Q: An aspartate on one of the target's helices hydrogen-bonds to the backbone of an antibody's CDR-H3 loop. The target is an ABM domain-containing protein: MTITVNILYQGEGEKAHLFADEMVSSGLVYKIRQQSGNLRYEYFVPLDNQQAILLIDEWENQEAIDIHHKSPMMTKIAELREKYQLRLKVTRYQQID

The starting antibody Fv is: VH: QVQLQESGPGLVKPSETLSLTCTVSGFSISNQILHWVRQAPGKGLEWLGVILSKDLVNYNTPFTSRLTISVDTSKNQFSLKLSSVTAADTAVYYCARMFLLEFHHWGQGTLVTVSS VL: EIVLTQSPDFQSVTPKEKVTITCRASQSVGNGLHWYQQKPDQSPKLLIKHASTLVSGIPSRFSGSGSGTDFTLTINSLEAEDAATYYCQQFFNPPITFGQGTKLEIK

How are substitutions judged?

A: Structures and outcomes alike are computed predictions, with nothing measured. Each candidate is built on and compared with the reference, the best design so far. H: and L: mark the heavy and light chains, unprefixed residues are the target's, and numbering is sequential along each chain.

Q: H:Phe99 rests against Glu14 and His17, while L:Phe92 meets Arg33 through packing and a backbone hydrogen bond. What does H:F99H/L:F92Y do?

A: It is predicted to stabilize the complex greatly and becomes the reference. H:His99 keeps the packing and hydrogen-bonds to His17. L:Tyr92 lacks the backbone bond but touches Tyr30 and Arg33, and H:Leu100 gains contact with Val45. Polar rings may suit these polar neighbors, though neither substitution can be credited alone.

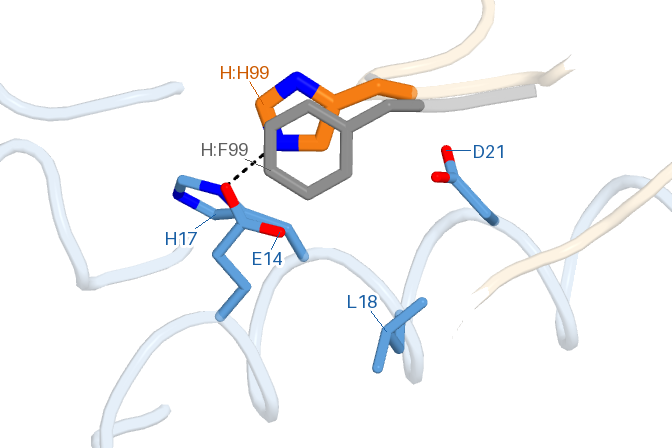
H:F99H is shown with the old side chain gray, the new one orange, and target residues Glu14, His17, Leu18 and Asp21 blue. The close-ups each come from a single predicted structure, whose polar contacts are dashed; a bond that most other predictions lack is treated as absent in the text.

Q: H:Asn58 hydrogen-bonds to Ser25's backbone, and L:Asn93 touches Tyr30. What about H:N58Y/L:N93Y?

A: This is a far poorer predicted binder. H:Tyr58 exchanges the hydrogen bond for contact with Ser26. L:Tyr93 stays on Tyr30, while L:Pro94 trades Ser25 and Gly27 for Tyr30. The rings may be too bulky here.

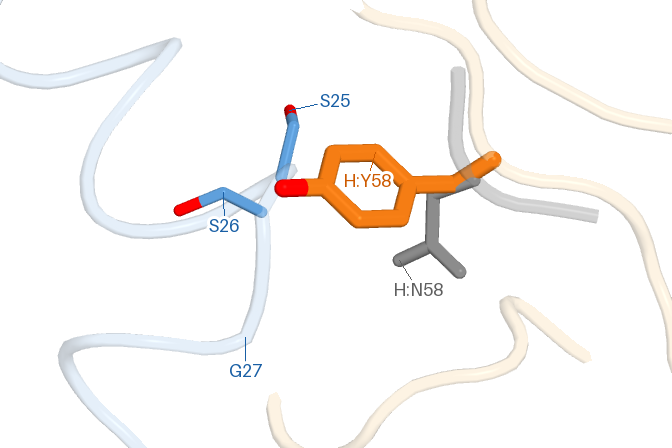
H:N58Y is shown beside Ser25, Ser26 and Gly27.

Q: And H:L56N/L:Y92E? H:Leu56 grazes Glu22, and L:Tyr92 lies against Tyr30 and Arg33.

A: The pair is predicted to be deleterious. H:Asn56 remains peripheral, while L:Glu92 forms a salt bridge with Arg33 but leaves Tyr30. The charge pair probably cannot replace the ring's packing.

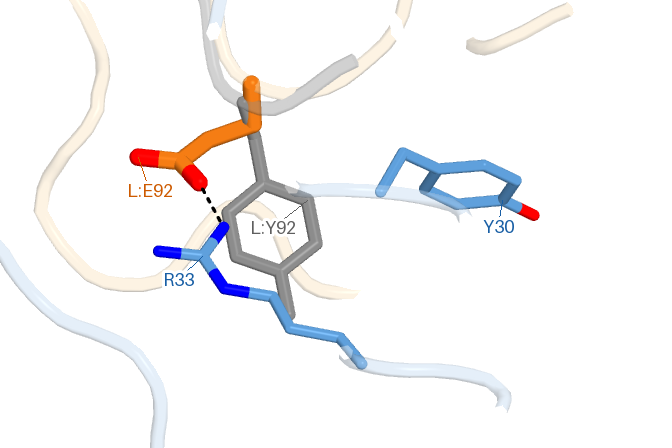
L:Y92E is shown with Tyr30 and Arg33.

Q: H:Leu100 touches His17 and Val45, H:Leu101 touches Asp21 and Val24, and their backbones bond to Asp21. How does H:L100V/H:L101Q fare?

A: It is predicted to destabilize the complex severely. The backbone bonds survive and H:Val100 keeps its neighbors, but H:Gln101 loses the side-chain packing. A polar amide is probably a poor partner for Val24.

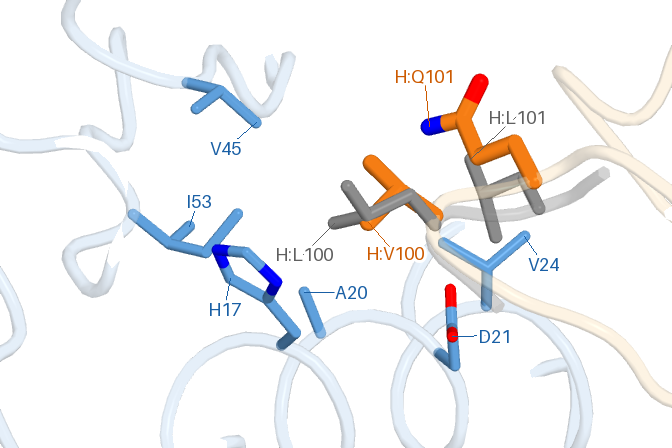
H:L100V/H:L101Q is shown among His17, Asp21, Val24 and Val45.

Q: H:S53N/H:L100I changes a serine that skims Lys83 and the leucine on His17 and Val45. What follows?

A: Predicted binding is poorer. H:Asn53 only brushes Glu22 and Lys83. H:Ile100 retains the leucine's contacts, but H:His99 loses its packing against His17, so branching near the backbone may disturb the loop.

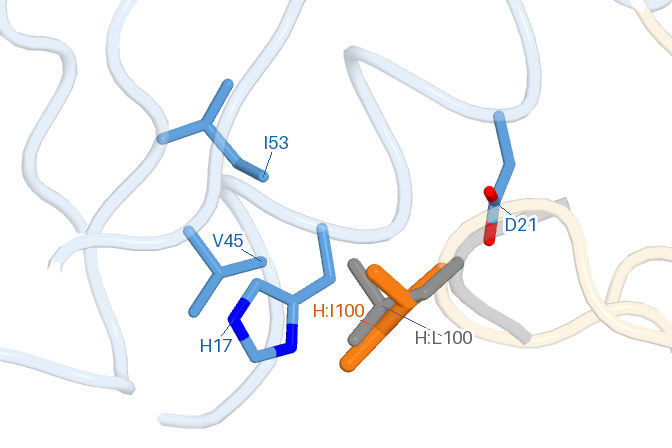
H:L100I is shown with His17, Asp21, Val45 and Ile53.

Q: H:Arg97 forms a salt bridge with Glu14. What if it changes along with that same leucine, in H:R97L/H:L100V?

A: That is predicted to be deleterious. H:Leu97 makes no lasting contact, H:Val100 loses Val45, and H:His99 switches its hydrogen bond from His17 to Glu14. The missing salt bridge and reduced packing may both contribute.

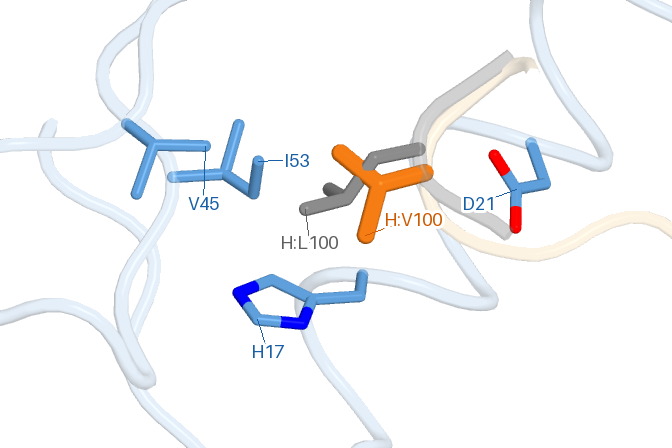
H:L100V is shown near His17, Asp21, Val45 and Ile53.

Q: H:Leu34 has no consistent target contact, while H:His99 touches Glu14 and bonds to His17. What comes of H:L34N/H:H99L?

A: The candidate is a poorer predicted binder. H:Leu99 lies against Glu14 and Leu18, giving up His17, which may explain part of the loss. H:Asn34 stays off the target, so any effect it has is presumably indirect.

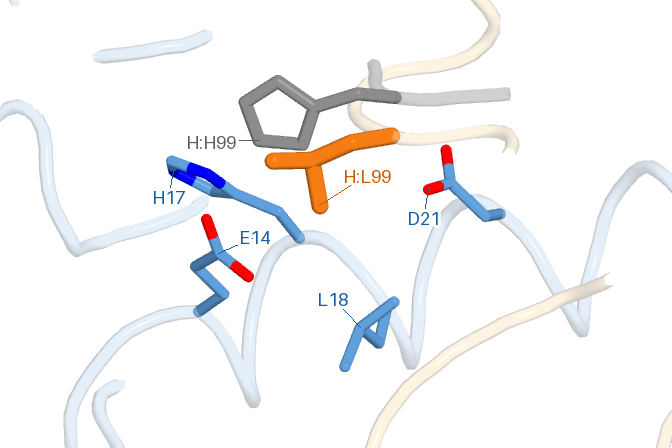
H:H99L is shown with Glu14, His17, Leu18 and Asp21.

Q: H:H99Q/H:L100Y replaces adjacent residues that both touch His17. What is the prediction?

A: It is predicted to be strongly deleterious. H:Gln99 hardly reaches Glu14 and Asp21, and H:Tyr100 keeps His17 and the backbone bond but loses Val45. The loop seems to fit less closely.

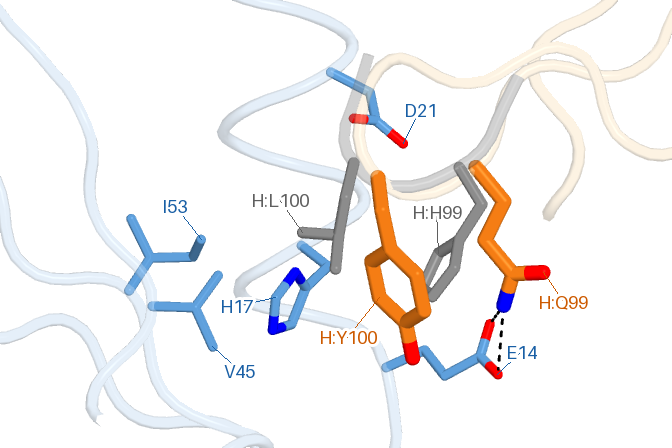
H:H99Q/H:L100Y is shown among Glu14, His17, Asp21 and Val45.

Q: H:Ile33 spans Leu18, Asp21 and Glu22, and L:Asn93 sits on Tyr30. How about H:I33N/L:N93I?

A: It is predicted to be neutral, so the reference stays. H:Asn33 keeps Asp21, loses Leu18 and Glu22, and hydrogen-bonds to Ser25, while L:Ile93 still touches Tyr30. The new bond may offset lost packing.

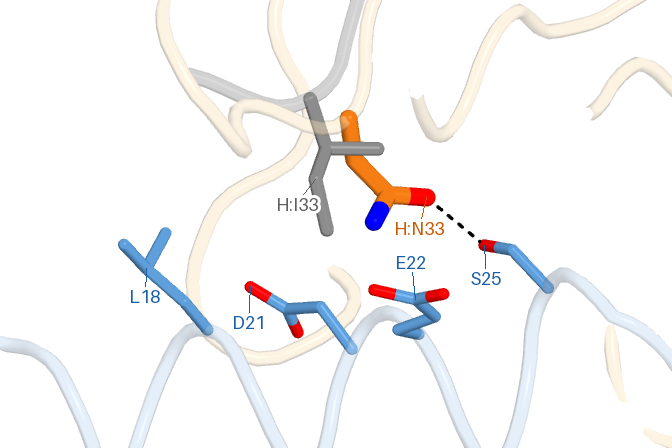
H:I33N is shown with Leu18, Asp21, Glu22 and Ser25.

Q: In the reference, H:Val50 only grazes Ser25, and H:Leu100 meets His17 and Val45. What does H:V50L/H:L100V give?

A: It gives a much poorer predicted binder. H:Leu50 presses on Ser25, H:Val100 loses Val45, and the antibody shifts, taking H:Ile33 off Leu18 and H:His99 off Glu14. Extra bulk beside Ser25 may push other contacts apart.

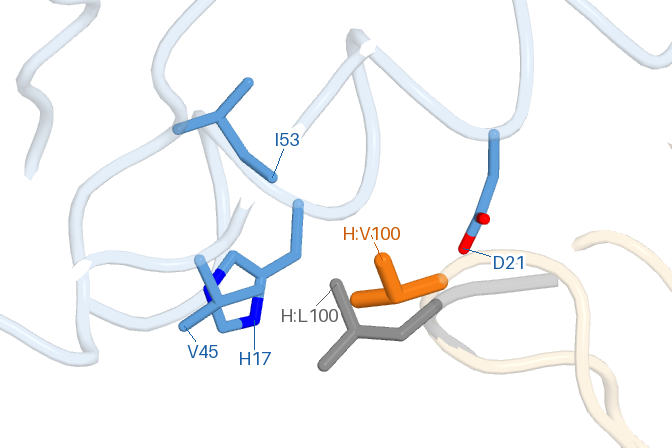
H:L100V is shown alongside His17, Asp21, Val45 and Ile53.

Q: What about H:H99Y/H:L101I, where the histidine contacts Glu14 and His17, and the leucine Asp21 and Val24?

A: It is predicted to destabilize the complex. Yet both replacements preserve their contacts, hydrogen bonds included, and H:Tyr99 adds Leu18. The contacts do not explain this result.

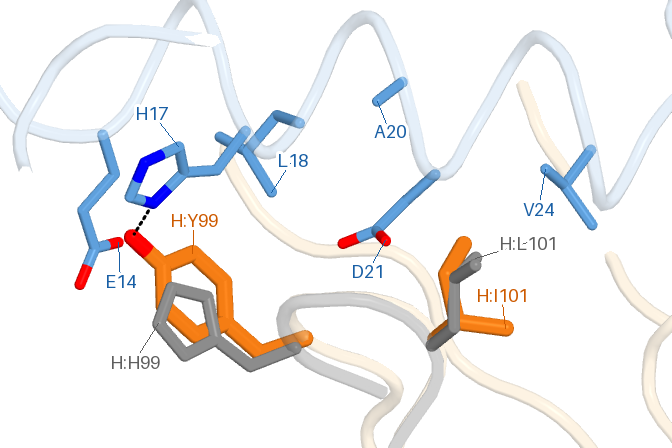
H:H99Y/H:L101I is shown with Glu14, His17, Leu18, Asp21 and Val24.

Q: H:Leu52 covers Glu22, Ser25 and Ser26, and H:Ser53 just reaches Lys83. How does H:L52F/H:S53D fare?

A: It is predicted to be beneficial and becomes the reference. H:Phe52 covers the same residues, and H:Asp53 forms a salt bridge with Lys83. That charge pair is a plausible reason, though the broader ring may also help.

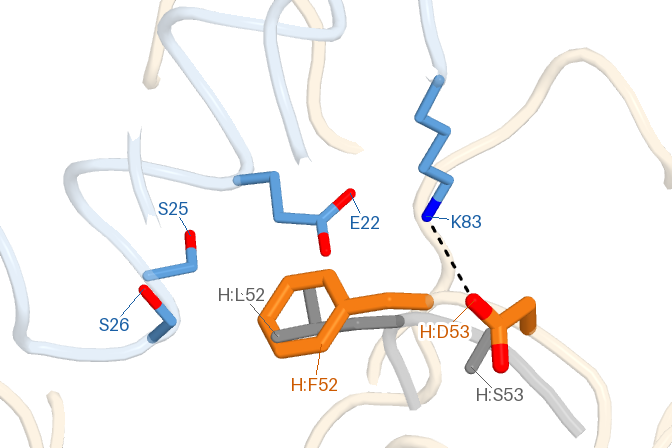
H:L52F/H:S53D is shown beside Glu22, Ser25, Ser26 and Lys83.

Q: H:Asn31 brushes Leu18, and H:His99 still engages Glu14 and His17. What does H:N31F/H:H99R do?

A: Predicted binding is about the same, and the pair is not kept. H:Phe31 contacts Lys15, Lys83 and Tyr84, while H:Arg99 leaves His17 and forms a salt bridge with Glu14. Gains and losses may cancel.

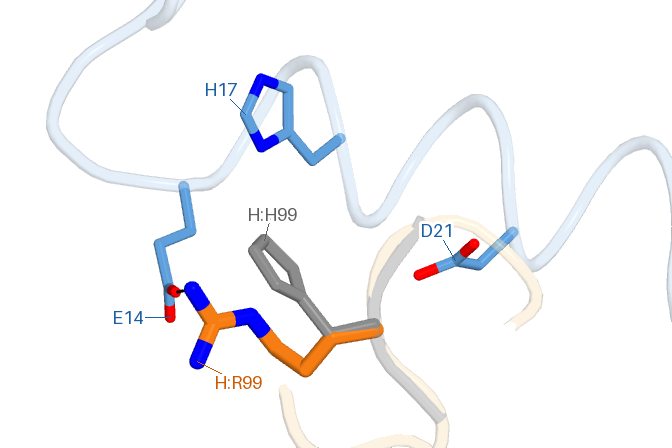
H:H99R is shown with Glu14, His17 and Asp21.

Q: And H:I33A/H:L100F? The isoleucine lies across Leu18, Asp21 and Glu22, and the leucine against His17 and Val45.

A: This is predicted to destabilize the complex greatly. H:Ala33 scarcely reaches Asp21. H:Phe100 keeps His17 but loses Val45 and the backbone bond to Asp21, and H:His99 parts from His17. Alanine probably leaves a gap, while the ring may displace the loop.

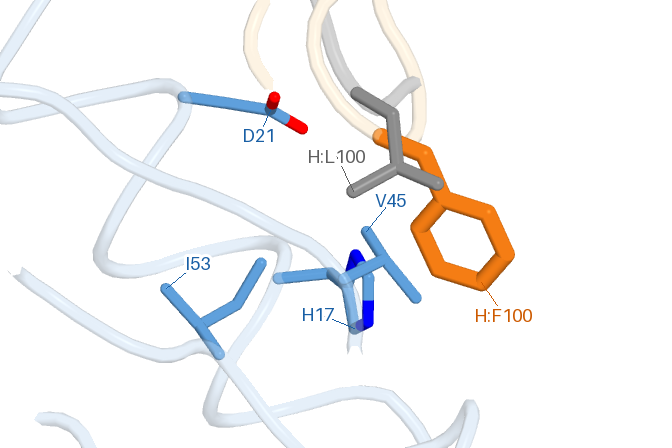
H:L100F is shown near His17, Asp21, Val45 and Ile53.

Q: H:Asn31 and L:Phe91 make only glancing contact, with Leu18 and Val24 respectively. What comes of H:N31E/L:F91Y?

A: It is a better predicted binder and becomes the reference. Both new residues touch those neighbors just as lightly, and H:Asp53 now lies near the like-charged Glu22, which is ordinarily unfavorable. The contacts leave the gain unexplained.

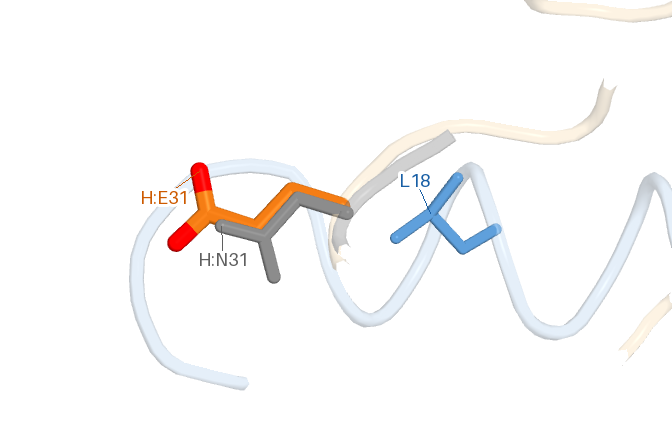
H:N31E is shown beside Leu18.

Q: With H:Leu100 on His17 and Val45, and L:Tyr91 skimming Val24, what does H:L100Y/L:Y91V do?

A: It is predicted to be deleterious. H:Tyr100 adds hydrogen bonds to His17 and Gln50's backbone but loses Val45, and H:Arg97 loses its salt bridge with Glu14. L:Val91 remains marginal. The added bonds apparently do not repay the losses.

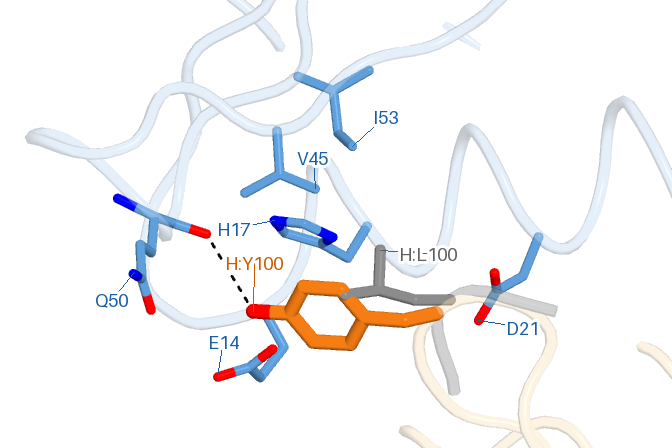
H:L100Y is shown among Glu14, His17, Asp21, Val45 and Gln50.

Q: Which design is best overall?

A: It carries H:N31E/H:L52F/H:S53D/H:F99H/L:F91Y/L:F92Y and is a far better predicted binder than the start, with a confidently modelled interface. Its sequence is: VH: QVQLQESGPGLVKPSETLSLTCTVSGFSISEQILHWVRQAPGKGLEWLGVIFDKDLVNYNTPFTSRLTISVDTSKNQFSLKLSSVTAADTAVYYCARMHLLEFHHWGQGTLVTVSS VL: EIVLTQSPDFQSVTPKEKVTITCRASQSVGNGLHWYQQKPDQSPKLLIKHASTLVSGIPSRFSGSGSGTDFTLTINSLEAEDAATYYCQQYYNPPITFGQGTKLEIK

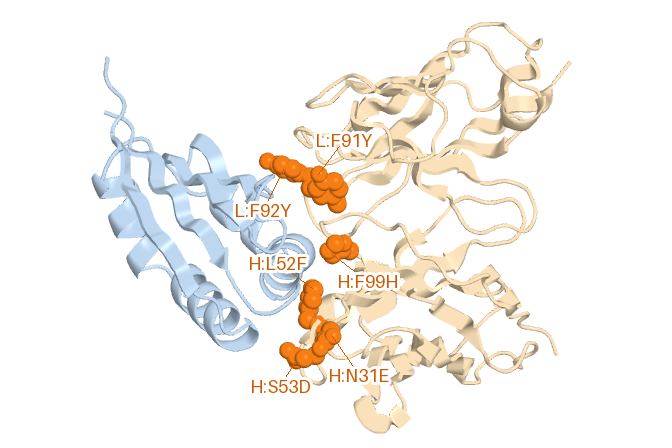
The whole final complex is shown with the target pale blue, the binder pale orange, and side chains that differ from the start as orange spheres.

Q: What does this target want from a binder?

A: The predictions favor a CDR-H3 backbone bonded to Asp21, with H:Leu100 against His17 and Val45 and H:Leu101 against Val24. Every candidate replacing either leucine is a poorer predicted binder, although substitutions always come in pairs, so individual preferences are inferences.

Around that center, they favor H:Arg97 opposite Glu14, an acid at H:53 opposite Lys83, and polar rings in H:His99 by His17 and L:Tyr92 by Tyr30 and Arg33. H:Ile33 and H:Phe52 supply nonpolar packing along the helix, and the small amide of H:Asn58 bonds to Ser25's backbone. There is some latitude, since H:Asn33 and H:Arg99 each appear in a neutral pair.

The predictions disfavor aromatic or beta-branched residues at H:100, added bulk at H:50 or H:58, and trimming H:33 to alanine. They also caution against giving up packing for a new hydrogen bond or salt bridge.